The target is a bacterial helix-turn-helix domain-containing protein.

Target sequence: MEDRWLSVNEICTYLGVGRDAVYKWIEMRNMPAHRAGRLWKFKKEEVDQWMRGGGADESSHKSAETGDALHANATNS

Starting minibinder sequence: SEEDDANLSDEEASAIFTAKLTVKRIWRRRGGGRAGREDVLREALKELLPDFPSEREARRAARKGWRRFEREMQ

All structures here are predicted, and every effect on binding is computed from them rather than measured.

The first step makes the edit A13→S in the binder's second helix, and the result outperforms the starting design in silico. Alanine rests against target R19 and hydrogen-bonds through its backbone to target Y23. Serine keeps both contacts and adds a side-chain hydrogen bond to Y23, a likely source of the gain at little cost in bulk. This variant becomes the working design.

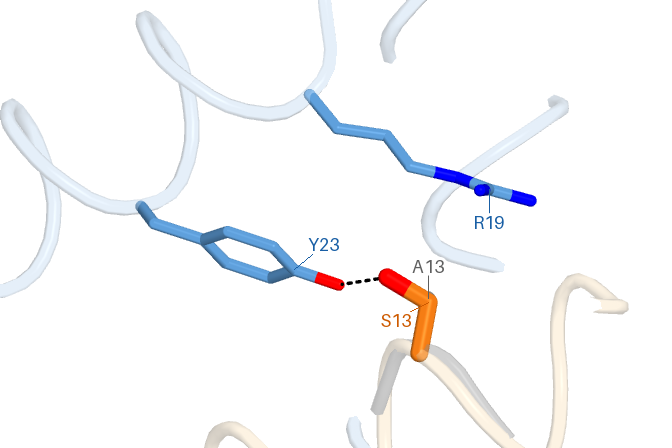
Binder A13→S beside target R19 and Y23, with the old side chain in gray, the new one in orange and target residues in blue. Throughout, dashed lines are the polar contacts of just the one model drawn; the text counts only contacts that most of the models share.

Next door, S14→D makes computed binding go up sharply. Serine lies against target L39 and hydrogen-bonds to the backbone of target W40, while its own backbone bonds to Y23. Aspartate preserves all this and adds a salt bridge to target R19, a side-chain hydrogen bond to Y23 and packing against W40. Binder D10 also pairs with R19, and binder S13 trades its new hydrogen bond for packing on Y23. A carboxylate appears well matched to this cluster of donors and positive charge, and the edit is kept.

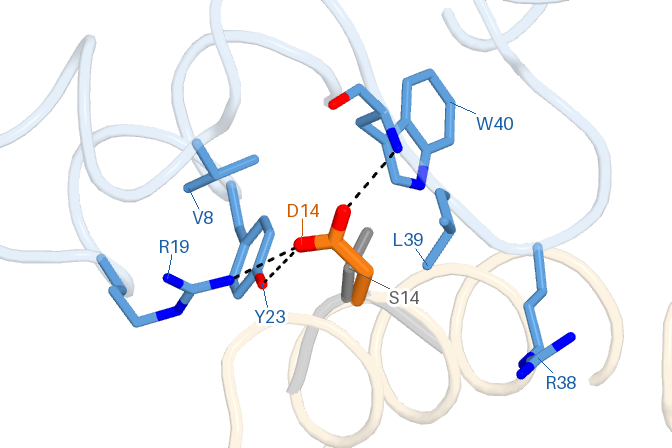
Binder S14→D among target V8, R19, Y23, R38, L39 and W40, with the old binder laid onto the new pose.

One turn along the helix, F17→K is predicted to be severely damaging. Phenylalanine lies across target Y23, I26, E27 and W40, a largely aromatic and aliphatic surface. With lysine, the prediction yields no reliable arrangement, so new contacts cannot be read. A flexible, charged chain is presumably a poor substitute for the ring, and F17 stays.

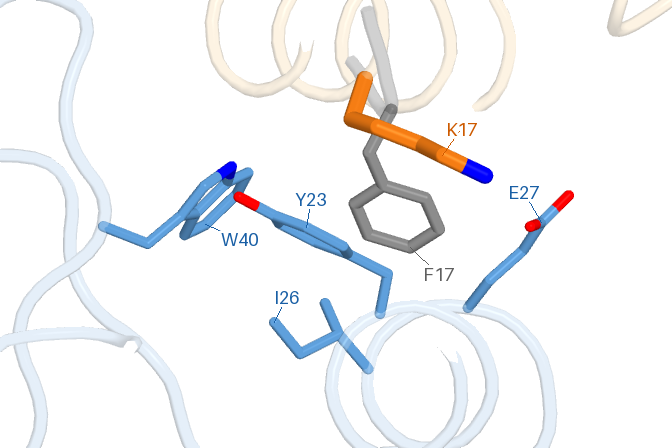
Binder F17→K with target Y23, I26, E27 and W40.

With F17→W at the same site, the variant underperforms the working design in silico by a wide margin. Tryptophan still meets target Y23, E27 and W40 but loses I26, while binder S13 regains its side-chain bond to Y23. Aromatic character alone seems insufficient, perhaps because the larger indole cannot settle where the phenyl ring does. The edit is dropped.

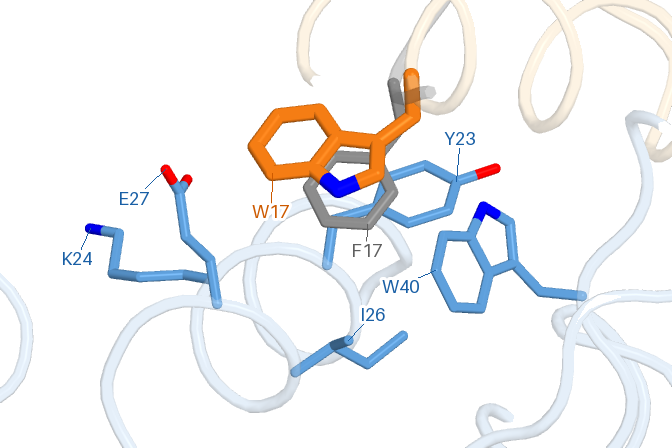
Binder F17→W with target Y23, K24, I26, E27 and W40.

In the loop after the binder's third helix, F52→T sends computed binding down. Phenylalanine packs against target R38, which the short threonine only grazes. Binder T18 also loses its packing on R38, and binder D51 its backbone hydrogen bond to that residue. The ring may therefore help hold the arginine where other binder residues can reach it. F52 is retained.

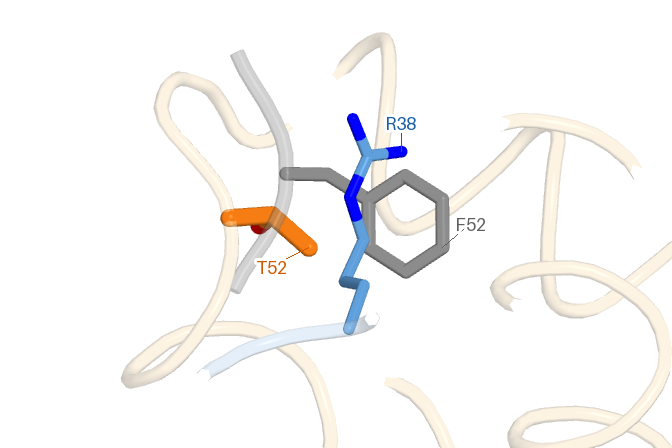
Binder F52→T beside target R38.

R25→M, farther along the second helix, is predicted to be tolerated, with essentially no change in binding. The arginine has no lasting contact with the target, and methionine merely brushes target L70. So marginal a contact seems to add nothing, and the working design keeps R25.

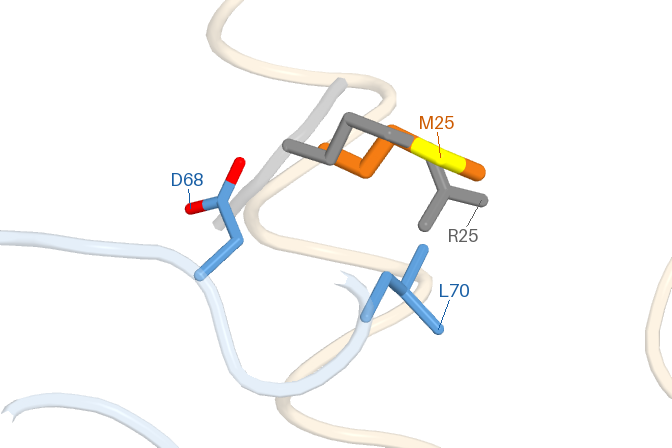
Binder R25→M near target D68 and L70.

The next step, D51→N in the third helix, leaves computed binding about level. Asparagine gives up the salt bridge to target R35 but still sits against target G37 and bonds through its backbone to R38. Elsewhere, binder D14 gains packing on target Y23. Either the salt bridge contributes little or its loss is offset. The edit is not carried forward.

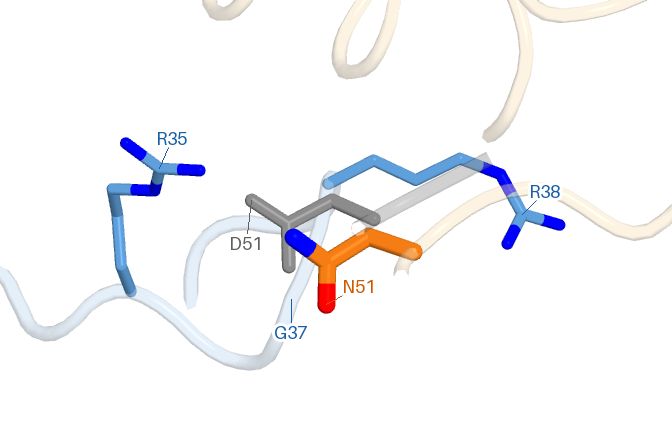
Binder D51→N with target R35, G37 and R38.

Back in the second helix, D14→M underperforms the working design in silico. Methionine makes nonpolar contact with target V8, L39 and W40, but it forfeits the salt bridge to R19 and the side-chain hydrogen bonds to Y23 and the W40 backbone. Binder S13 switches from packing on Y23 to a side-chain bond with it, and binder D51 gains packing on target R38. These additions apparently cannot replace the polar network, so aspartate remains.

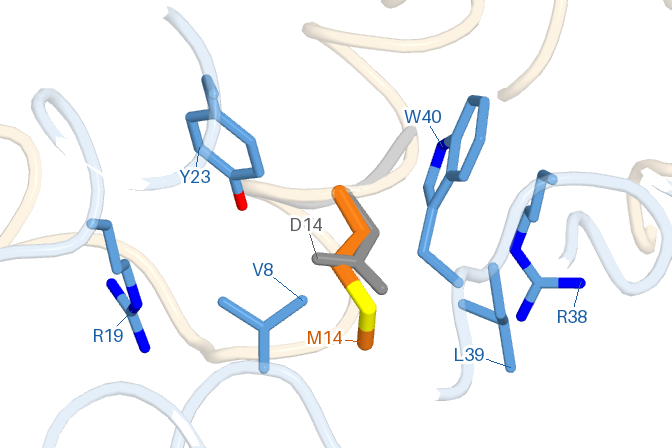
Binder D14→M among target V8, R19, Y23, R38, L39 and W40.

Computed binding goes down steeply with the loop edit F52→K. In place of a ring lying against target R38, lysine brings a positive charge close to it. Binder A15 and T18 both lose their packing on R38, and T18 also loses its hydrogen bond to that residue's backbone. Charge repulsion plausibly unsettles the whole patch, which would explain why lysine fares worse than threonine. The edit is discarded.

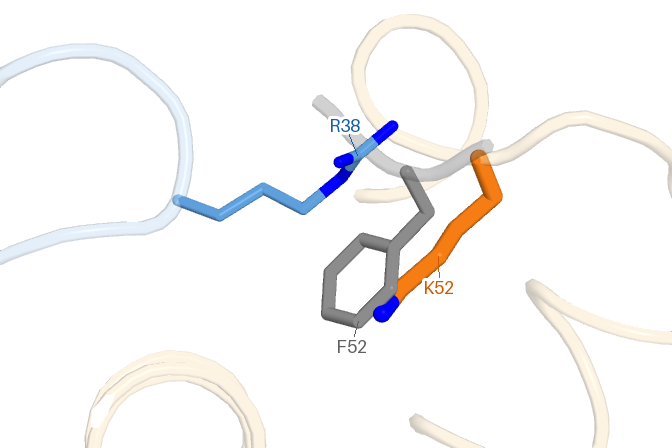
Binder F52→K beside target R38.

D14→N, which exchanges the second-helix carboxylate for an amide of similar size, is predicted to be damaging. Asparagine keeps the hydrogen bond to the backbone of target W40 and touches V8, L39 and W40, but lacks the salt bridge to R19 and the side-chain bond to Y23. Other contacts shift too: binder S9 and S13 gain hydrogen bonds to R19 and Y23 respectively, while binder D51 loses its bond to target R38. Taken with serine and methionine, this suggests that the charged group itself matters here. D14 stays.

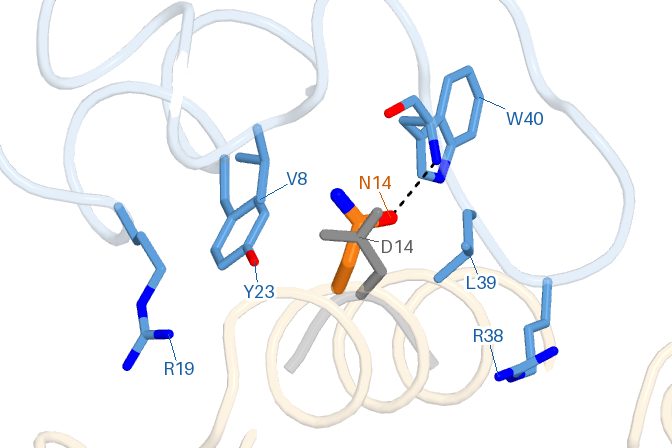
Binder D14→N among target V8, R19, Y23, R38, L39 and W40.

Near the beginning of the second helix, D10→P is predicted to be advantageous. Aspartate touches target N9 and R19 and forms a salt bridge with the latter. Proline keeps only the N9 contact, while binder D14 gains packing on target V8. The contacts alone do not readily explain the gain. Proline often suits the first turn of a helix, and it may steady the segment that presents D14. The edit joins the working design.

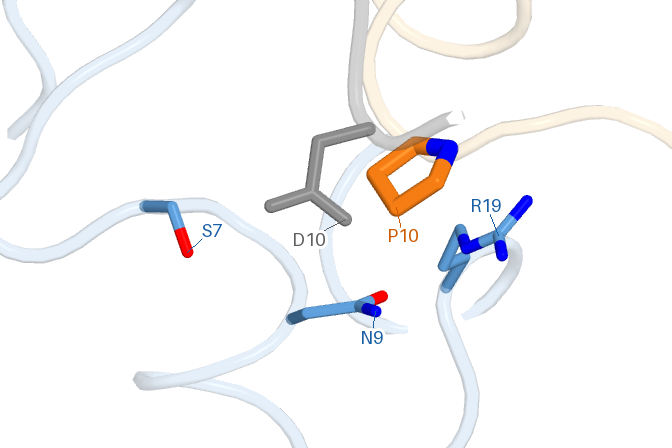
Binder D10→P with target S7, N9 and R19.

Trimming another second-helix side chain, with I16→V, makes no appreciable difference to computed binding. Neither isoleucine nor valine engages the target consistently, so the missing carbon probably goes unnoticed at the interface. I16 is left in place.

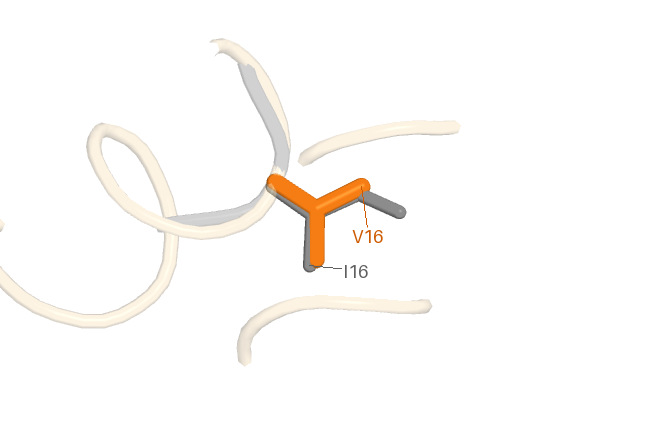
Binder I16→V, with no target residue close enough to be drawn.

The variant carrying F17→Y greatly underperforms the working design in silico. Tyrosine still lies against target Y23 and W40 and adds a hydrogen bond to the Y23 backbone, but the contacts with I26 and E27 disappear. Accommodating the hydroxyl may displace the ring. As with tryptophan, the loss of I26 accompanies a large penalty, pointing to a close steric fit for phenylalanine, which is retained.

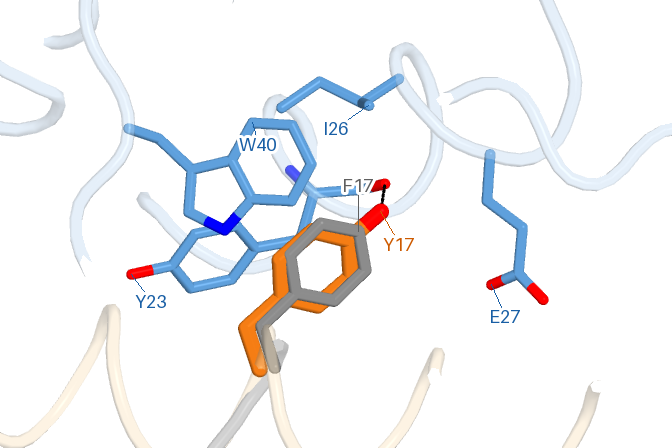
Binder F17→Y with target Y23, I26, E27 and W40.

When the loop receives F52→L, computed binding goes down. Leucine still packs against target R38, and the losses appear at a distance: binder L8 no longer bonds through its backbone to target R19, and binder D14 leaves target V8. A branched aliphatic group may support the flat end of an arginine less well than a ring does, although the contacts do not establish this. The edit is set aside.

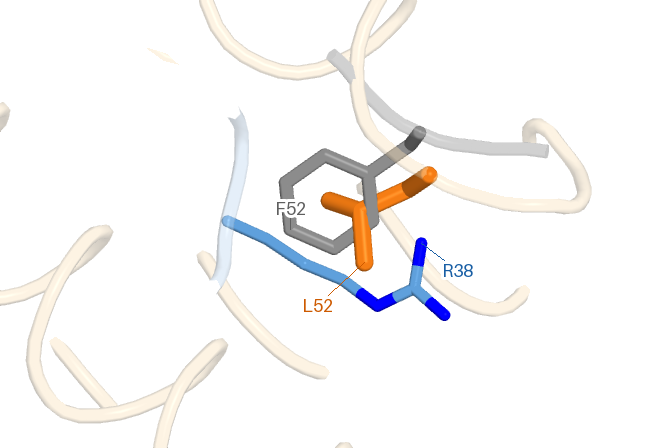
Binder F52→L beside target R38.

F52→Y, at the same position, is predicted to be damaging. Tyrosine maintains the ring's contact with target R38, but the neighboring binder residue P53 loses its own. The hydroxyl finds no new partner on the target and may shift the loop. The working design keeps phenylalanine.

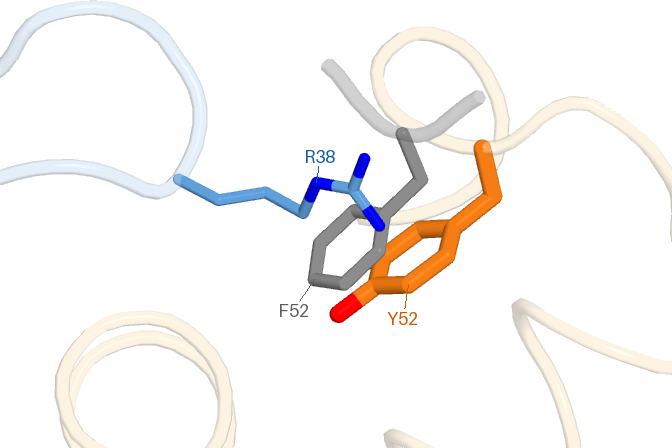
Binder F52→Y beside target R38.

In the loop between the second and third helices, G33→P performs on a par with the working design in silico. Neither residue has a persistent target contact. Restricting the backbone here seems to have little bearing on the interface, and the edit is not adopted.

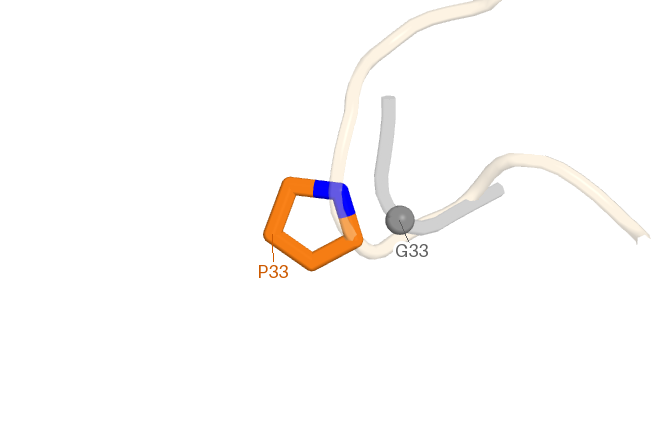
Binder G33→P, with no target residue close enough to be drawn.

K64→L, in the fourth helix, is predicted to be tolerated, leaving binding much as it is. Neither lysine nor leucine holds a contact with the target. The backbone hydrogen bond from binder L8 to target R19 disappears without evident cost, which suggests that it is dispensable. K64 remains.

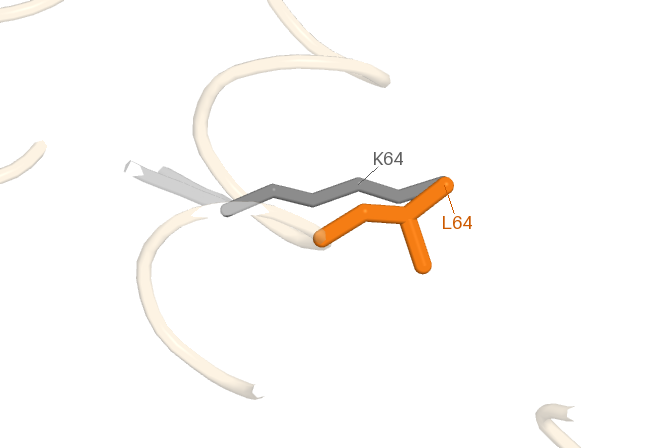
Binder K64→L, with no target residue close enough to be drawn.

The best design overall combines A13→S, S14→D and D10→P. It far outperforms the starting design in silico, and its interface is predicted with confidence.

Final sequence: SEEDDANLSPEESDAIFTAKLTVKRIWRRRGGGRAGREDVLREALKELLPDFPSEREARRAARKGWRRFEREMQ

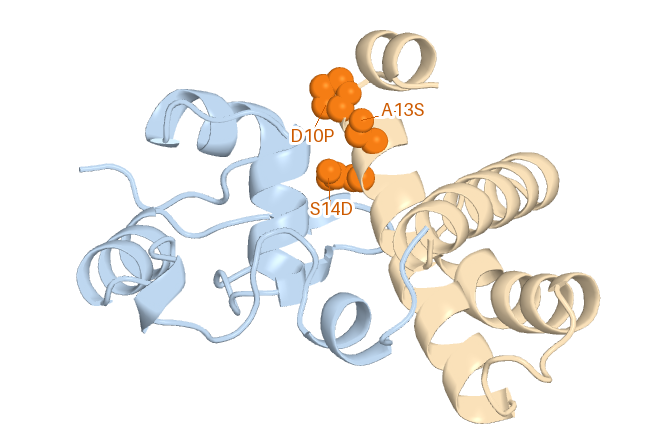
The whole final complex, with the target in pale blue, the binder in pale orange and the side chains that differ from the start as orange spheres.

For this target, the predictions favor a binder helix that presents a polar cluster followed by a closely fitted ring. Binder position 14 does best with aspartate, which hydrogen-bonds to target Y23 and the W40 backbone while resting on V8, L39 and W40. Its salt bridge to R19 appears when it is introduced but not in the final model, so that pairing may be only part of its value. Serine at 13 adds a small polar group beside target R19 and Y23, and proline is preferred to aspartate at 10.

Phenylalanine is favored at binder position 17, against target Y23, I26, E27 and W40, and at loop position 52, against target R38. Binder T18 hydrogen-bonds to target R38 and W40, binder L21 covers E27 and W40, and binder K20 and K24 pair with E27, although no edit tests these positions.

The predictions argue against serine, asparagine or methionine at 14, against lysine or a larger ring at 17, and against threonine, leucine, tyrosine and above all lysine at 52, where a positive charge faces target R38. Binder position 51 accepts an amide in place of its acid, and the edits at 16, 25, 33 and 64, which have little or no contact with the target, offer no computed gain.